A histidine on a helix of protein-L-isoaspartate O-methyltransferase looks onto the site occupied by this 89-residue minibinder, close to a target strand that pairs with the binder's third strand. Every structure and outcome described here is a computational prediction, and none has been measured.

The target sequence: MAWRSSGTSNESLITNLSRNGLIRSERVKEAMMKVDRAHYAPSHRDAYEDSPQPIGHHATISAPHMHASACESLLPHLHPGARVLDIGSGSGYLTAVFANLVGPSGTVVGIDHIQPLVDLAAQNMAKSEAGRAMLDSGQVEFVKGDGRKGWAEAAPYDAIHVGAAAAEHHEELSEQLKAPGRMFVPVEEGNVQHIYVVDKKEDGSIEKEKLYGVRYVPLTDAPSA

The starting binder: SDYDDFFFIEVFDEDARDAEDLIRTILKEIERARRRGKVVKDEAVRKIKAAIREVVDEARKLGDPEAYEVFLIFNKKGNVIMIIVVIRN

Predicted complex (target, then binder):
């Protein structure tokens, strides 16, 4: 871990992810280069580690390579001008990456059920001039809501990303997908969440593919904060 | 706060047949970290073992895992504060 523990910049982190094959697409590389992880991670010192960090309220900012995986999975539907829903937006990091991928003609709605996290995401994005411009123009909007119901006001979406904490109701979310459209969604199956890619085809039919399972085990005893 | 200073250990295992196999791989990486000067408390190790057993035993009931990726996040005092297990079938 000496290579990662030296993590000195967003540029070096993203370059290393690309060299290691964890970022495969130039568009994903360029988008992640534009979003400084230090604006979204609670520890600036360790911001450029390829590791998750707790952000409070039982939430985390995912490891950079997990962000890259989600972006790569959704990329066929993250064209310029696309409309994206990011459920469980948390720190706002991935919402910002999606906004860079879809560009100024696209839109991204980040939704979280915890008001302090909605506020945090907006505050984090506002740390950069580009991020403030996205908020001011309405390219990005952070809203408080029940992510299980999606966000019908701005539907339909080209792509829906569901963070681990928000996923339970696929049918309402699938109805908010365009045809064609894609959803990246964890589904609880026993004590493990499995990540699925759900494709709505041009004819409206639904196809699912299971990617992998993930289990989060927070072990923080009485937190010091 | 504990969130300001942390370190992590990442473990990837394609050969684990059960939780004890994965635990052995994790313990090797914890020992490497200790030799490099990281503090990892014995209580943290016990919590990691318990969590891995619970996660892996359940995953094996639901499917046939082929590989595991484990992230262990510690504060500087050597307490484990988060375990993330990625399960690949």
């Amino acid at each position: 871990m000496a290579w990662r523990s030296s993590g000195t910049s967003n540029e070096s982190l993203i370059t290393n992810l690309s060299r290691n094959g964890l970022i495969r697409s130039e568009r994903v590389k360029e988008a992640m280069m534009k979003v400084d992880r230090a604006h979204y991670a609670p520890s600036h010192r360790d911001a450029y580690e390829d590791s998750p960090q707790p952000i409070g309220h039982h939430a985390t900012i995912s490891a950079p390579h997990m962000h890259a995986s989600a972006c790569e999975s959704l990329l066929p539907h993250l064209h310029p001008g696309a409309r994206v829903l990011d459920i469980g937006s948390g720190s706002g990091y991935l919402t910002a990456v999606f906004a860079n991928l879809v560009g100024p003609s696209g839109t991204v709605v980040g939704i979280d059920h915890i008001q302090p996290l909605v506020d945090l995401a907006a505050q984090n994005m506002a740390k950069s001039e580009a991020g403030r411009a996205m908020l001011d123009s309405g390219q990005v909007e952070f809203v408080k809501g029940d992510g299980r119901k999606g966000w019908a006001e701005a539907a339909p979406y080209d792509a829906i990303h569901v963070g681990a904490a928000a996923a339970e109701h696929h049918e309402e979310l699938s109805e908010q997908l365009k045809a064609p459209g894609r959803m990246f969604v964890p589904v609880e199956e026993g004590n493990v969440q499995h990540i699925y890619v759900v494709d709505k085809k041009e004819d409206g039919s639904i196809e699912k593919e299971k990617l992998y399972g993930v289990r989060y085990v927070p072990l923080t005893d009485a937190p010091s904060a | 706060s504990d969130y300001d200073d942390f370190f992590f250990i990442e473990v990837f295992d394609e050969d684990a047949r059960d939780a004890e196999d994965l635990i052995r791989t994790i313990l090797k990486e914890i020992e490497r970290a200790r030799r490099r000067g990281k503090v990892v408390k014995d209580e943290a190790v016990r919590k990691i073992k318990a969590a891995i057993r619970e996660v892996v035993d359940e995953a094996r009931k639901l499917g046939d895992p082929e590989a595991y990726e484990v992230f262990l996040i510690f504060n500087k005092k050597g307490n484990v504060i988060m375990i993330i297990v990625v399960i690949r079938n």

Each mutant is made from, and compared with, the best design so far, called the parent.

Would I83V hurt how the binder sticks to the target? No, it is predicted to have no real effect. Ile83, in the binder's third strand, hydrogen-bonds backbone to backbone with target Val217 and rests against Val217 and Leu219. The shorter valine gives up only the packing against Val217, which appears dispensable. Ile83 stays.

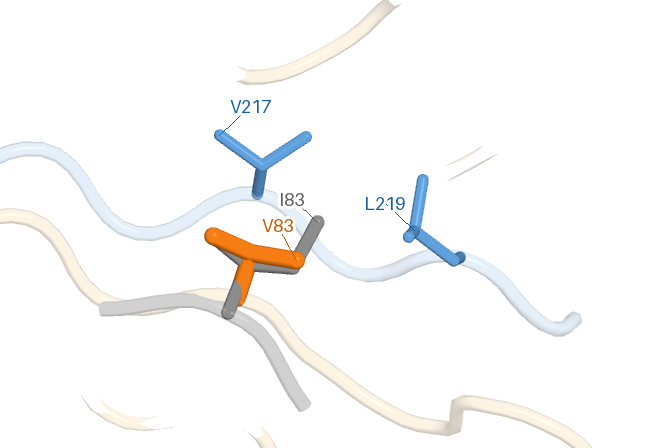
I83V beside target Val217 and Leu219, with the old side chain in gray, the new one in orange and target residues in blue. These views use one predicted model apiece and draw its polar contacts as dashes; the text counts only contacts that most of the models share.

Does E69N impair binding? Yes, predicted binding is weaker. Glu69, in the binder's second strand, hydrogen-bonds to target His65. Shorter, uncharged asparagine may be a poorer partner for the histidine, but the mutant cannot be placed reliably, so its contacts are unknown. Glu69 stays.

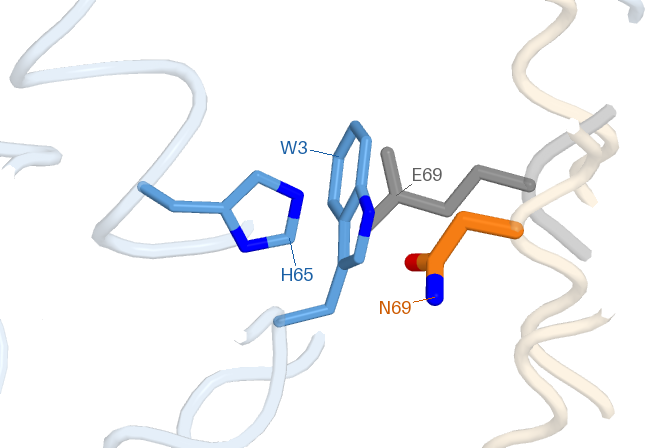
E69N with target Trp3 and His65.

What is the verdict on A51I? It is predicted to be highly beneficial. Ala51, in the binder's second helix, touches target Val217, while isoleucine reaches both Val217 and Leu219. The larger side chain probably buries more of this hydrophobic patch beside the paired strands. This mutant becomes the parent.

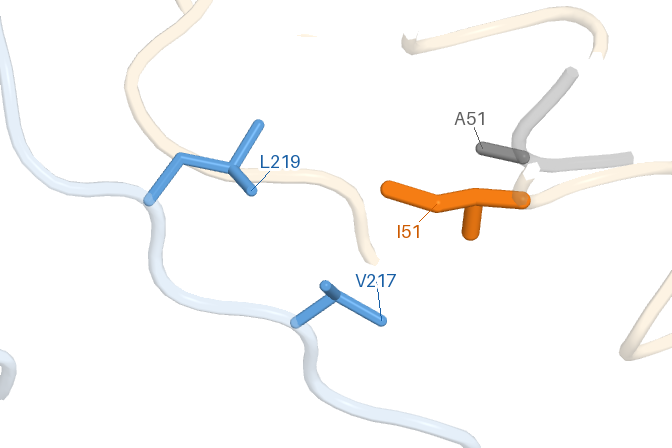
A51I with target Val217 and Leu219.

Is binding lost with R88Y? No, it is expected to be preserved. Arg88, late in the binder's third strand, only grazes target Tyr212, whereas tyrosine settles against it. Binder Phe8 also gains contact with target Asp46, and binder Glu54 forms a salt bridge with target Arg215. These additions bring no clear advantage, and the parent stands.

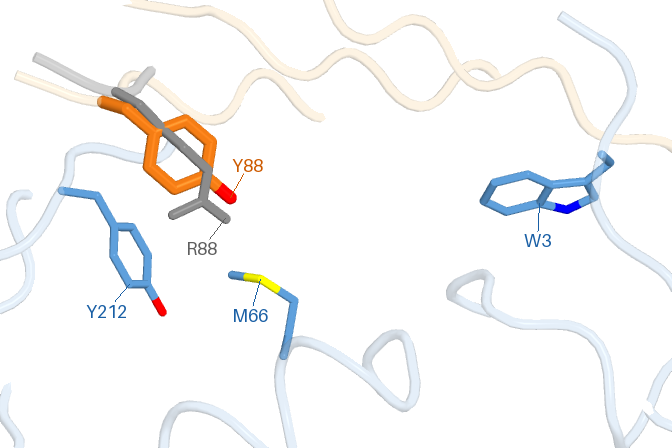
R88Y with target Trp3, Met66 and Tyr212.

Would D4S loosen the binder's hold? No, little change is predicted. Asp4, in a binder loop, forms a salt bridge with target Arg45, while serine merely brushes target Pro42 and Ser43. Binder Phe8 and Glu54 gain the same contacts as with R88Y, so the lost bridge may be either unimportant or compensated. Asp4 stays.

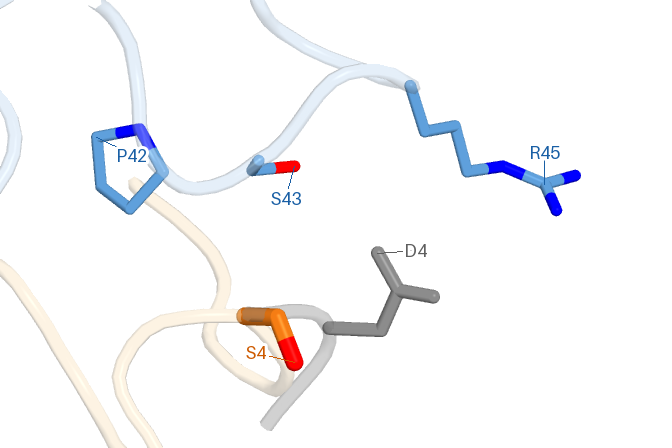
D4S with target Pro42, Ser43 and Arg45.

Does D4Q impair binding? Yes, modelled binding suffers. Glutamine trades the salt bridge with target Arg45 for packing against target Pro42 and a hydrogen bond to its backbone, and binder Phe6 picks up target Gln53. Since serine loses the bridge harmlessly, the longer glutamine may simply suit this loop less well. The parent is kept.

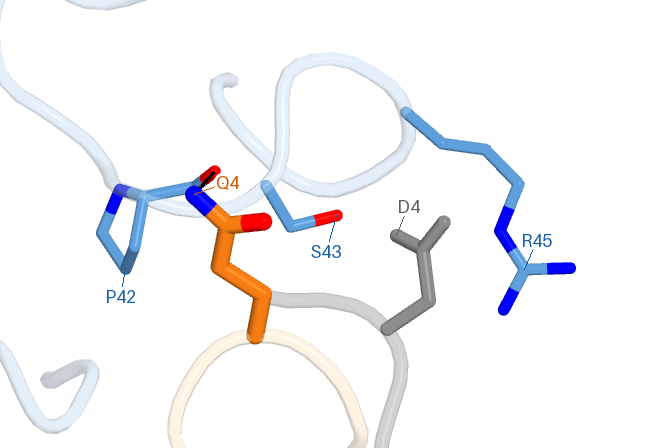
D4Q with target Pro42, Ser43 and Arg45.

What is the verdict on Y3D? It is computed to be detrimental. Tyr3, in the same binder loop, lies against target Pro42, but aspartate finds no lasting partner. Binder Glu54 loses its backbone hydrogen bond to target Asn191 and binder Ile73 leaves target Pro54, although binder Ile81 gains target Thr220. Aromatic rings pack well against proline, which may be part of what is missed. Tyr3 stays.

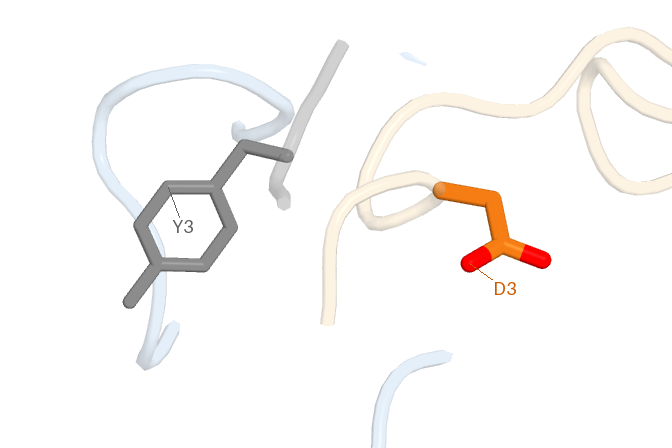
Y3D, with the old binder laid onto the new pose and no target residue near enough to draw.

Is binding lost with E54F? Yes, predicted binding declines. Glu54, in the binder's second helix, has a backbone hydrogen bond to target Asn191. Phenylalanine leans on that residue instead, and binder Phe6 gains target Gln53. A nonpolar contact is plausibly a poor exchange beside a polar asparagine. The mutation is dropped.

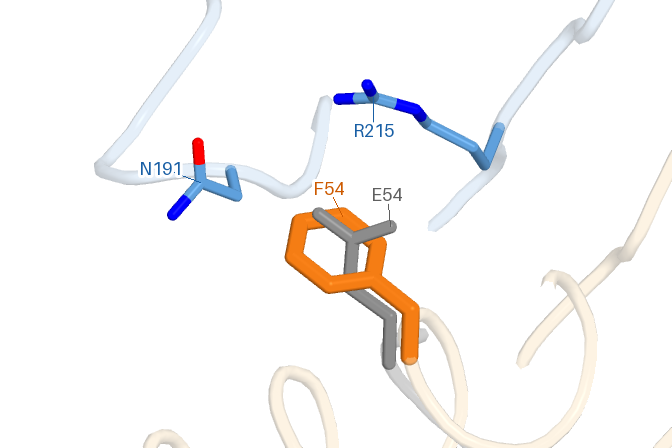
E54F with target Asn191 and Arg215.

Would I81L hurt how the binder sticks? Yes, it is predicted to hurt. Ile81 begins the binder's third strand and shares a backbone hydrogen bond with target Leu219. Leucine keeps that bond, so the contacts do not explain the decline. One possibility is that isoleucine, which branches next to the backbone, better supports a strand. Ile81 stays.

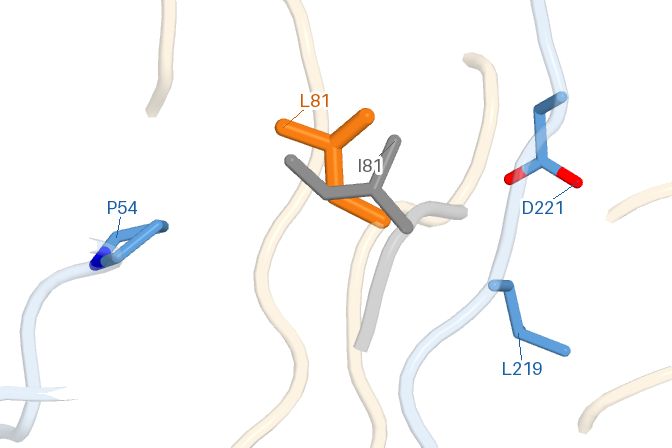
I81L with target Pro54, Leu219 and Asp221.

Does F71V impair binding? Yes, the predicted loss is large. Phe71, in the binder's second strand, nestles among target Ser51, Pro52, Ala63 and His65, whereas valine holds no consistent contact. The binder shifts, its Phe12 leaves target Trp3, and its Glu54 and Glu69 lose their hydrogen bonds to target Asn191 and His65. The ring seems to help seat the whole binder, and it is retained.

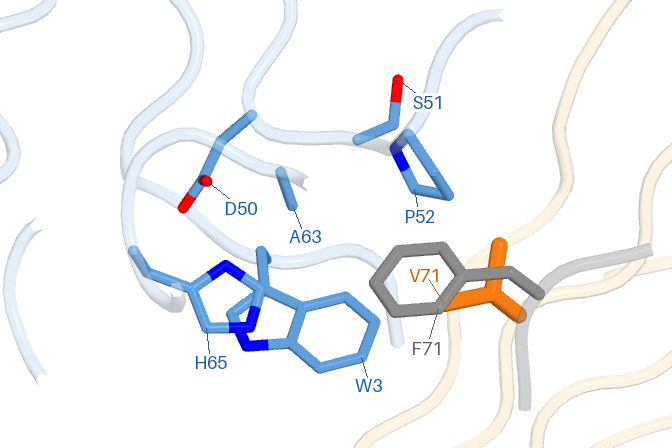
F71V with target Trp3, Asp50, Ser51, Pro52, Ala63 and His65.

And the verdict on F71I? It is predicted to be severely detrimental. Isoleucine just skims target His65, and the binder again moves, separating its Tyr3, Phe6 and Phe12 from target Pro42, Pro54 and Trp3, respectively. Hydrophobicity alone apparently cannot replace the reach and flat face of a ring. Phe71 stays.

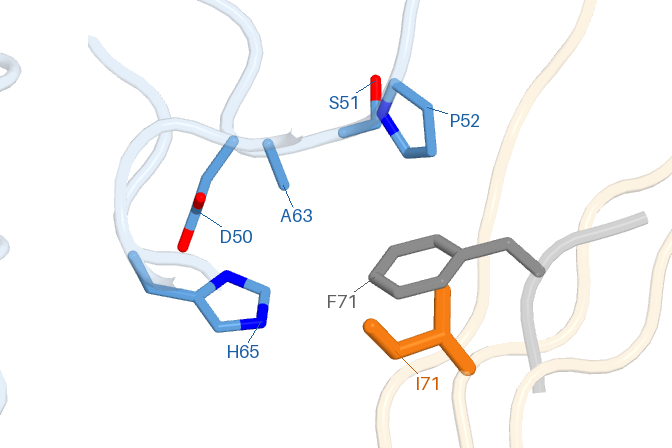
F71I with target Asp50, Ser51, Pro52, Ala63 and His65.

Is binding lost with R88V? Yes, it is expected to decline. Valine exchanges arginine's faint touch on target Tyr212 for packing against target Trp3. Arginine and tyrosine both reach Tyr212 and fare alike, so length may matter more than charge at this end of the binder strand. Arg88 stays.

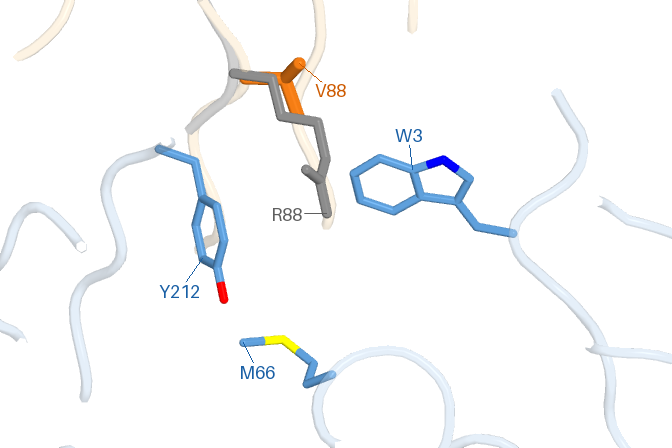
R88V with target Trp3, Met66 and Tyr212.

Would E10P loosen the binder's hold? No, it is predicted to help. Glu10, in the binder's first strand, lightly touches target Trp3 and Asp50, and proline keeps only the light touch on Trp3. No new contact explains the gain, though removing a negative charge near Asp50 or stiffening the backbone could contribute. This mutant, which also carries A51I, becomes the parent.

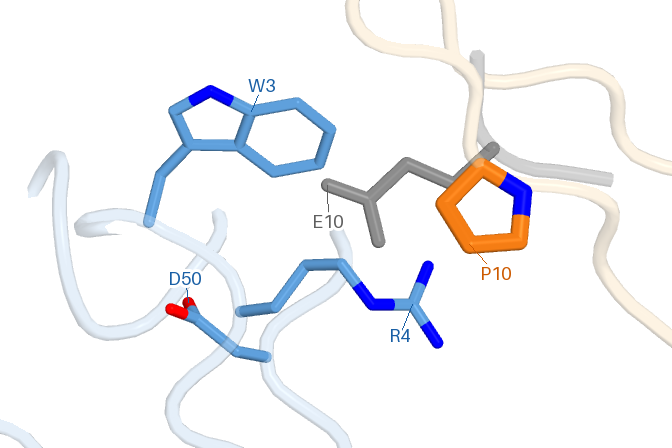
E10P with target Trp3, Arg4 and Asp50.

Does E54L impair binding? Yes, computed binding is weaker. The backbone hydrogen bond to target Asn191 disappears and leucine finds no stable partner, although binder Ile81 gains target Pro223. With phenylalanine also unfavorable, this helix position seems to prefer its polar glutamate to a greasy side chain. Glu54 stays.

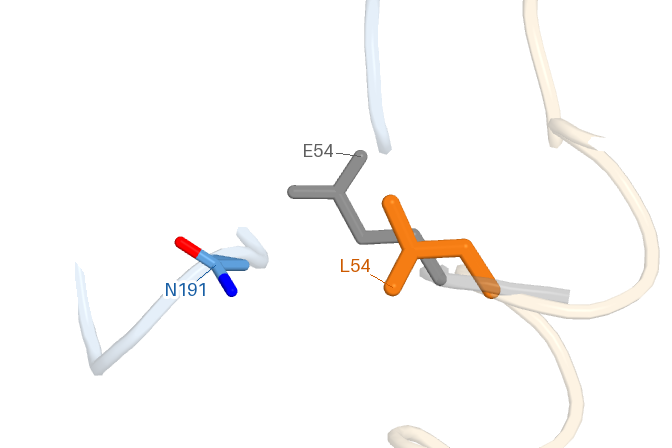
E54L with target Asn191.

What is the verdict on F8V? It is predicted to be beneficial. Phe8, in the binder's first strand, presses against target Asp46, Ser51 and Gln53, while valine scarcely reaches target Ser51 and Pro52. Meanwhile binder Ile81 gains target Thr220, and binder Met82 gains target His58. Taking a bulky ring off a polar surface may let the third strand settle more closely. This mutant becomes the parent.

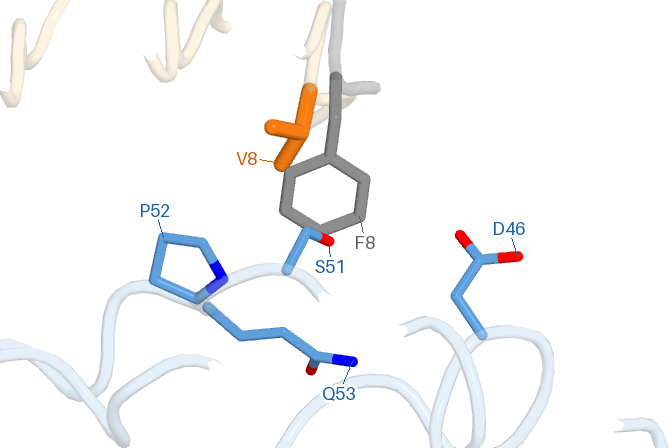
F8V with target Asp46, Ser51, Pro52 and Gln53.

Is binding lost with F12L? No, modelled binding is preserved. Phe12, in the binder's first strand, lies against target Trp3 and Arg4. Leucine meets target Met1 and Trp3, and binder Pro10 now packs against Trp3 too. Either hydrophobic side chain seems adequate beside this tryptophan, and the parent stands.

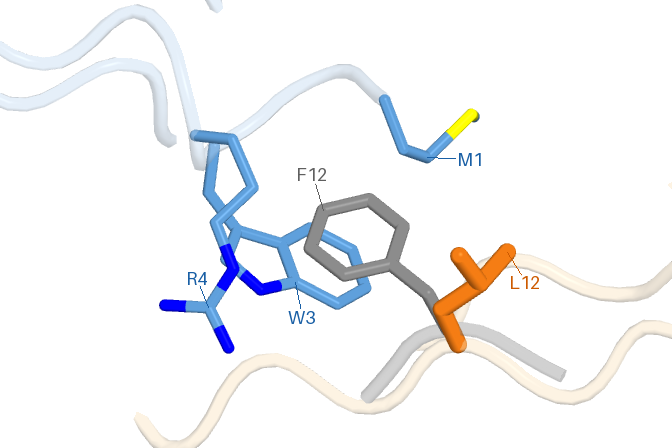
F12L with target Met1, Trp3 and Arg4.

Would F71Y hurt how the binder sticks? No, no real effect is expected. In this parent, binder Phe71 rests on target Ser51 and Pro52, and tyrosine does the same. Set beside the valine and isoleucine mutants, this suggests that the aromatic ring is what matters, with the hydroxyl merely tolerated. Phe71 stays.

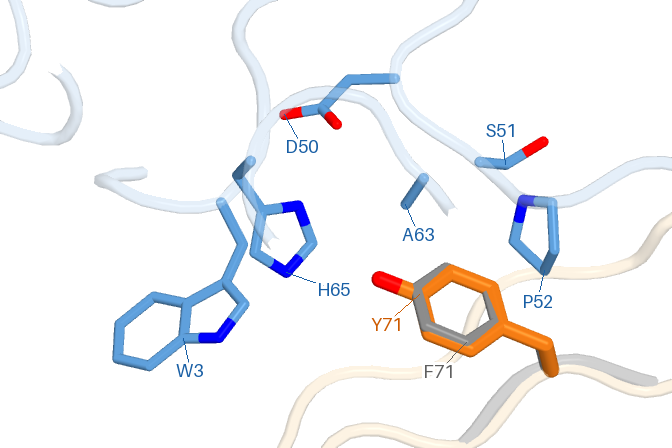
F71Y with target Trp3, Asp50, Ser51, Pro52, Ala63 and His65.

Does M82F impair binding? No, predicted binding is left intact. Met82, in the binder's third strand, contacts target His58, Thr60 and Pro218, and phenylalanine adds target Pro54, Ala59 and Tyr216. Binder Phe12, Glu58 and Phe71 also gain target Met1, Val192 and His65, respectively. The wider contact brings no clear gain, perhaps because methionine already fills the space well enough. Met82 stays.

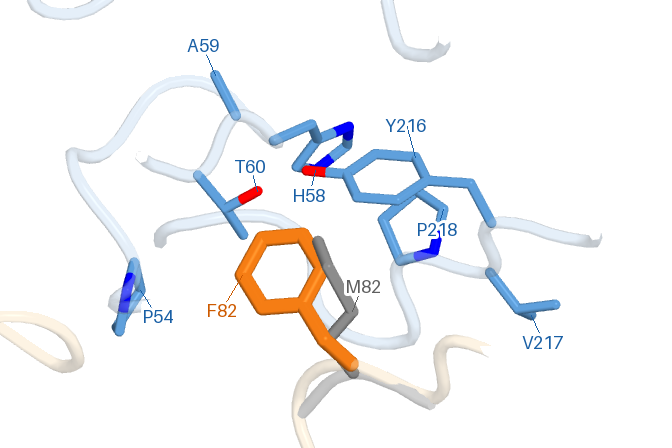
M82F with target Pro54, His58, Ala59, Thr60, Tyr216, Val217 and Pro218.

The best design overall carries F8V, E10P and A51I. It is predicted to bind far better than the starting binder, and its interface is modelled with confidence.

Its sequence: SDYDDFFVIPVFDEDARDAEDLIRTILKEIERARRRGKVVKDEAVRKIKAIIREVVDEARKLGDPEAYEVFLIFNKKGNVIMIIVVIRN

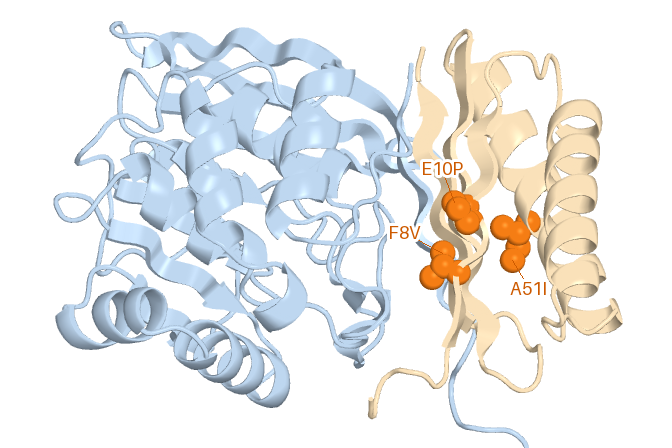
The whole final complex, with the target in pale blue, the binder in pale orange and the side chains changed by F8V, E10P and A51I as orange spheres.

Against this target, the predictions favor a binder strand whose Ile81, Ile83, Val85 and Ile87 pair through their backbones with target Leu219, Val217, Arg215 and Gly213. Beside it, they favor a sizeable hydrophobic side chain, isoleucine, at binder position 51 to cover target Val217 and Leu219. They also favor an aromatic ring at binder position 71 against target Ser51 and Pro52, and glutamate at binder position 69 for target His65. In the binder's first strand, valine at 8 and proline at 10 are preferred despite making little contact, while positions 12, 82 and 83 each accept the other hydrophobic residue tried.

The binder changes to avoid, by these predictions, are above all valine or isoleucine at 71, and also asparagine at 69, bulky nonpolar residues at 54, aspartate at 3, glutamine at 4, leucine at 81 and valine at 88. Extra contact alone does not reliably improve predicted binding, so each side chain is best judged by how its shape and polarity suit the patch it faces.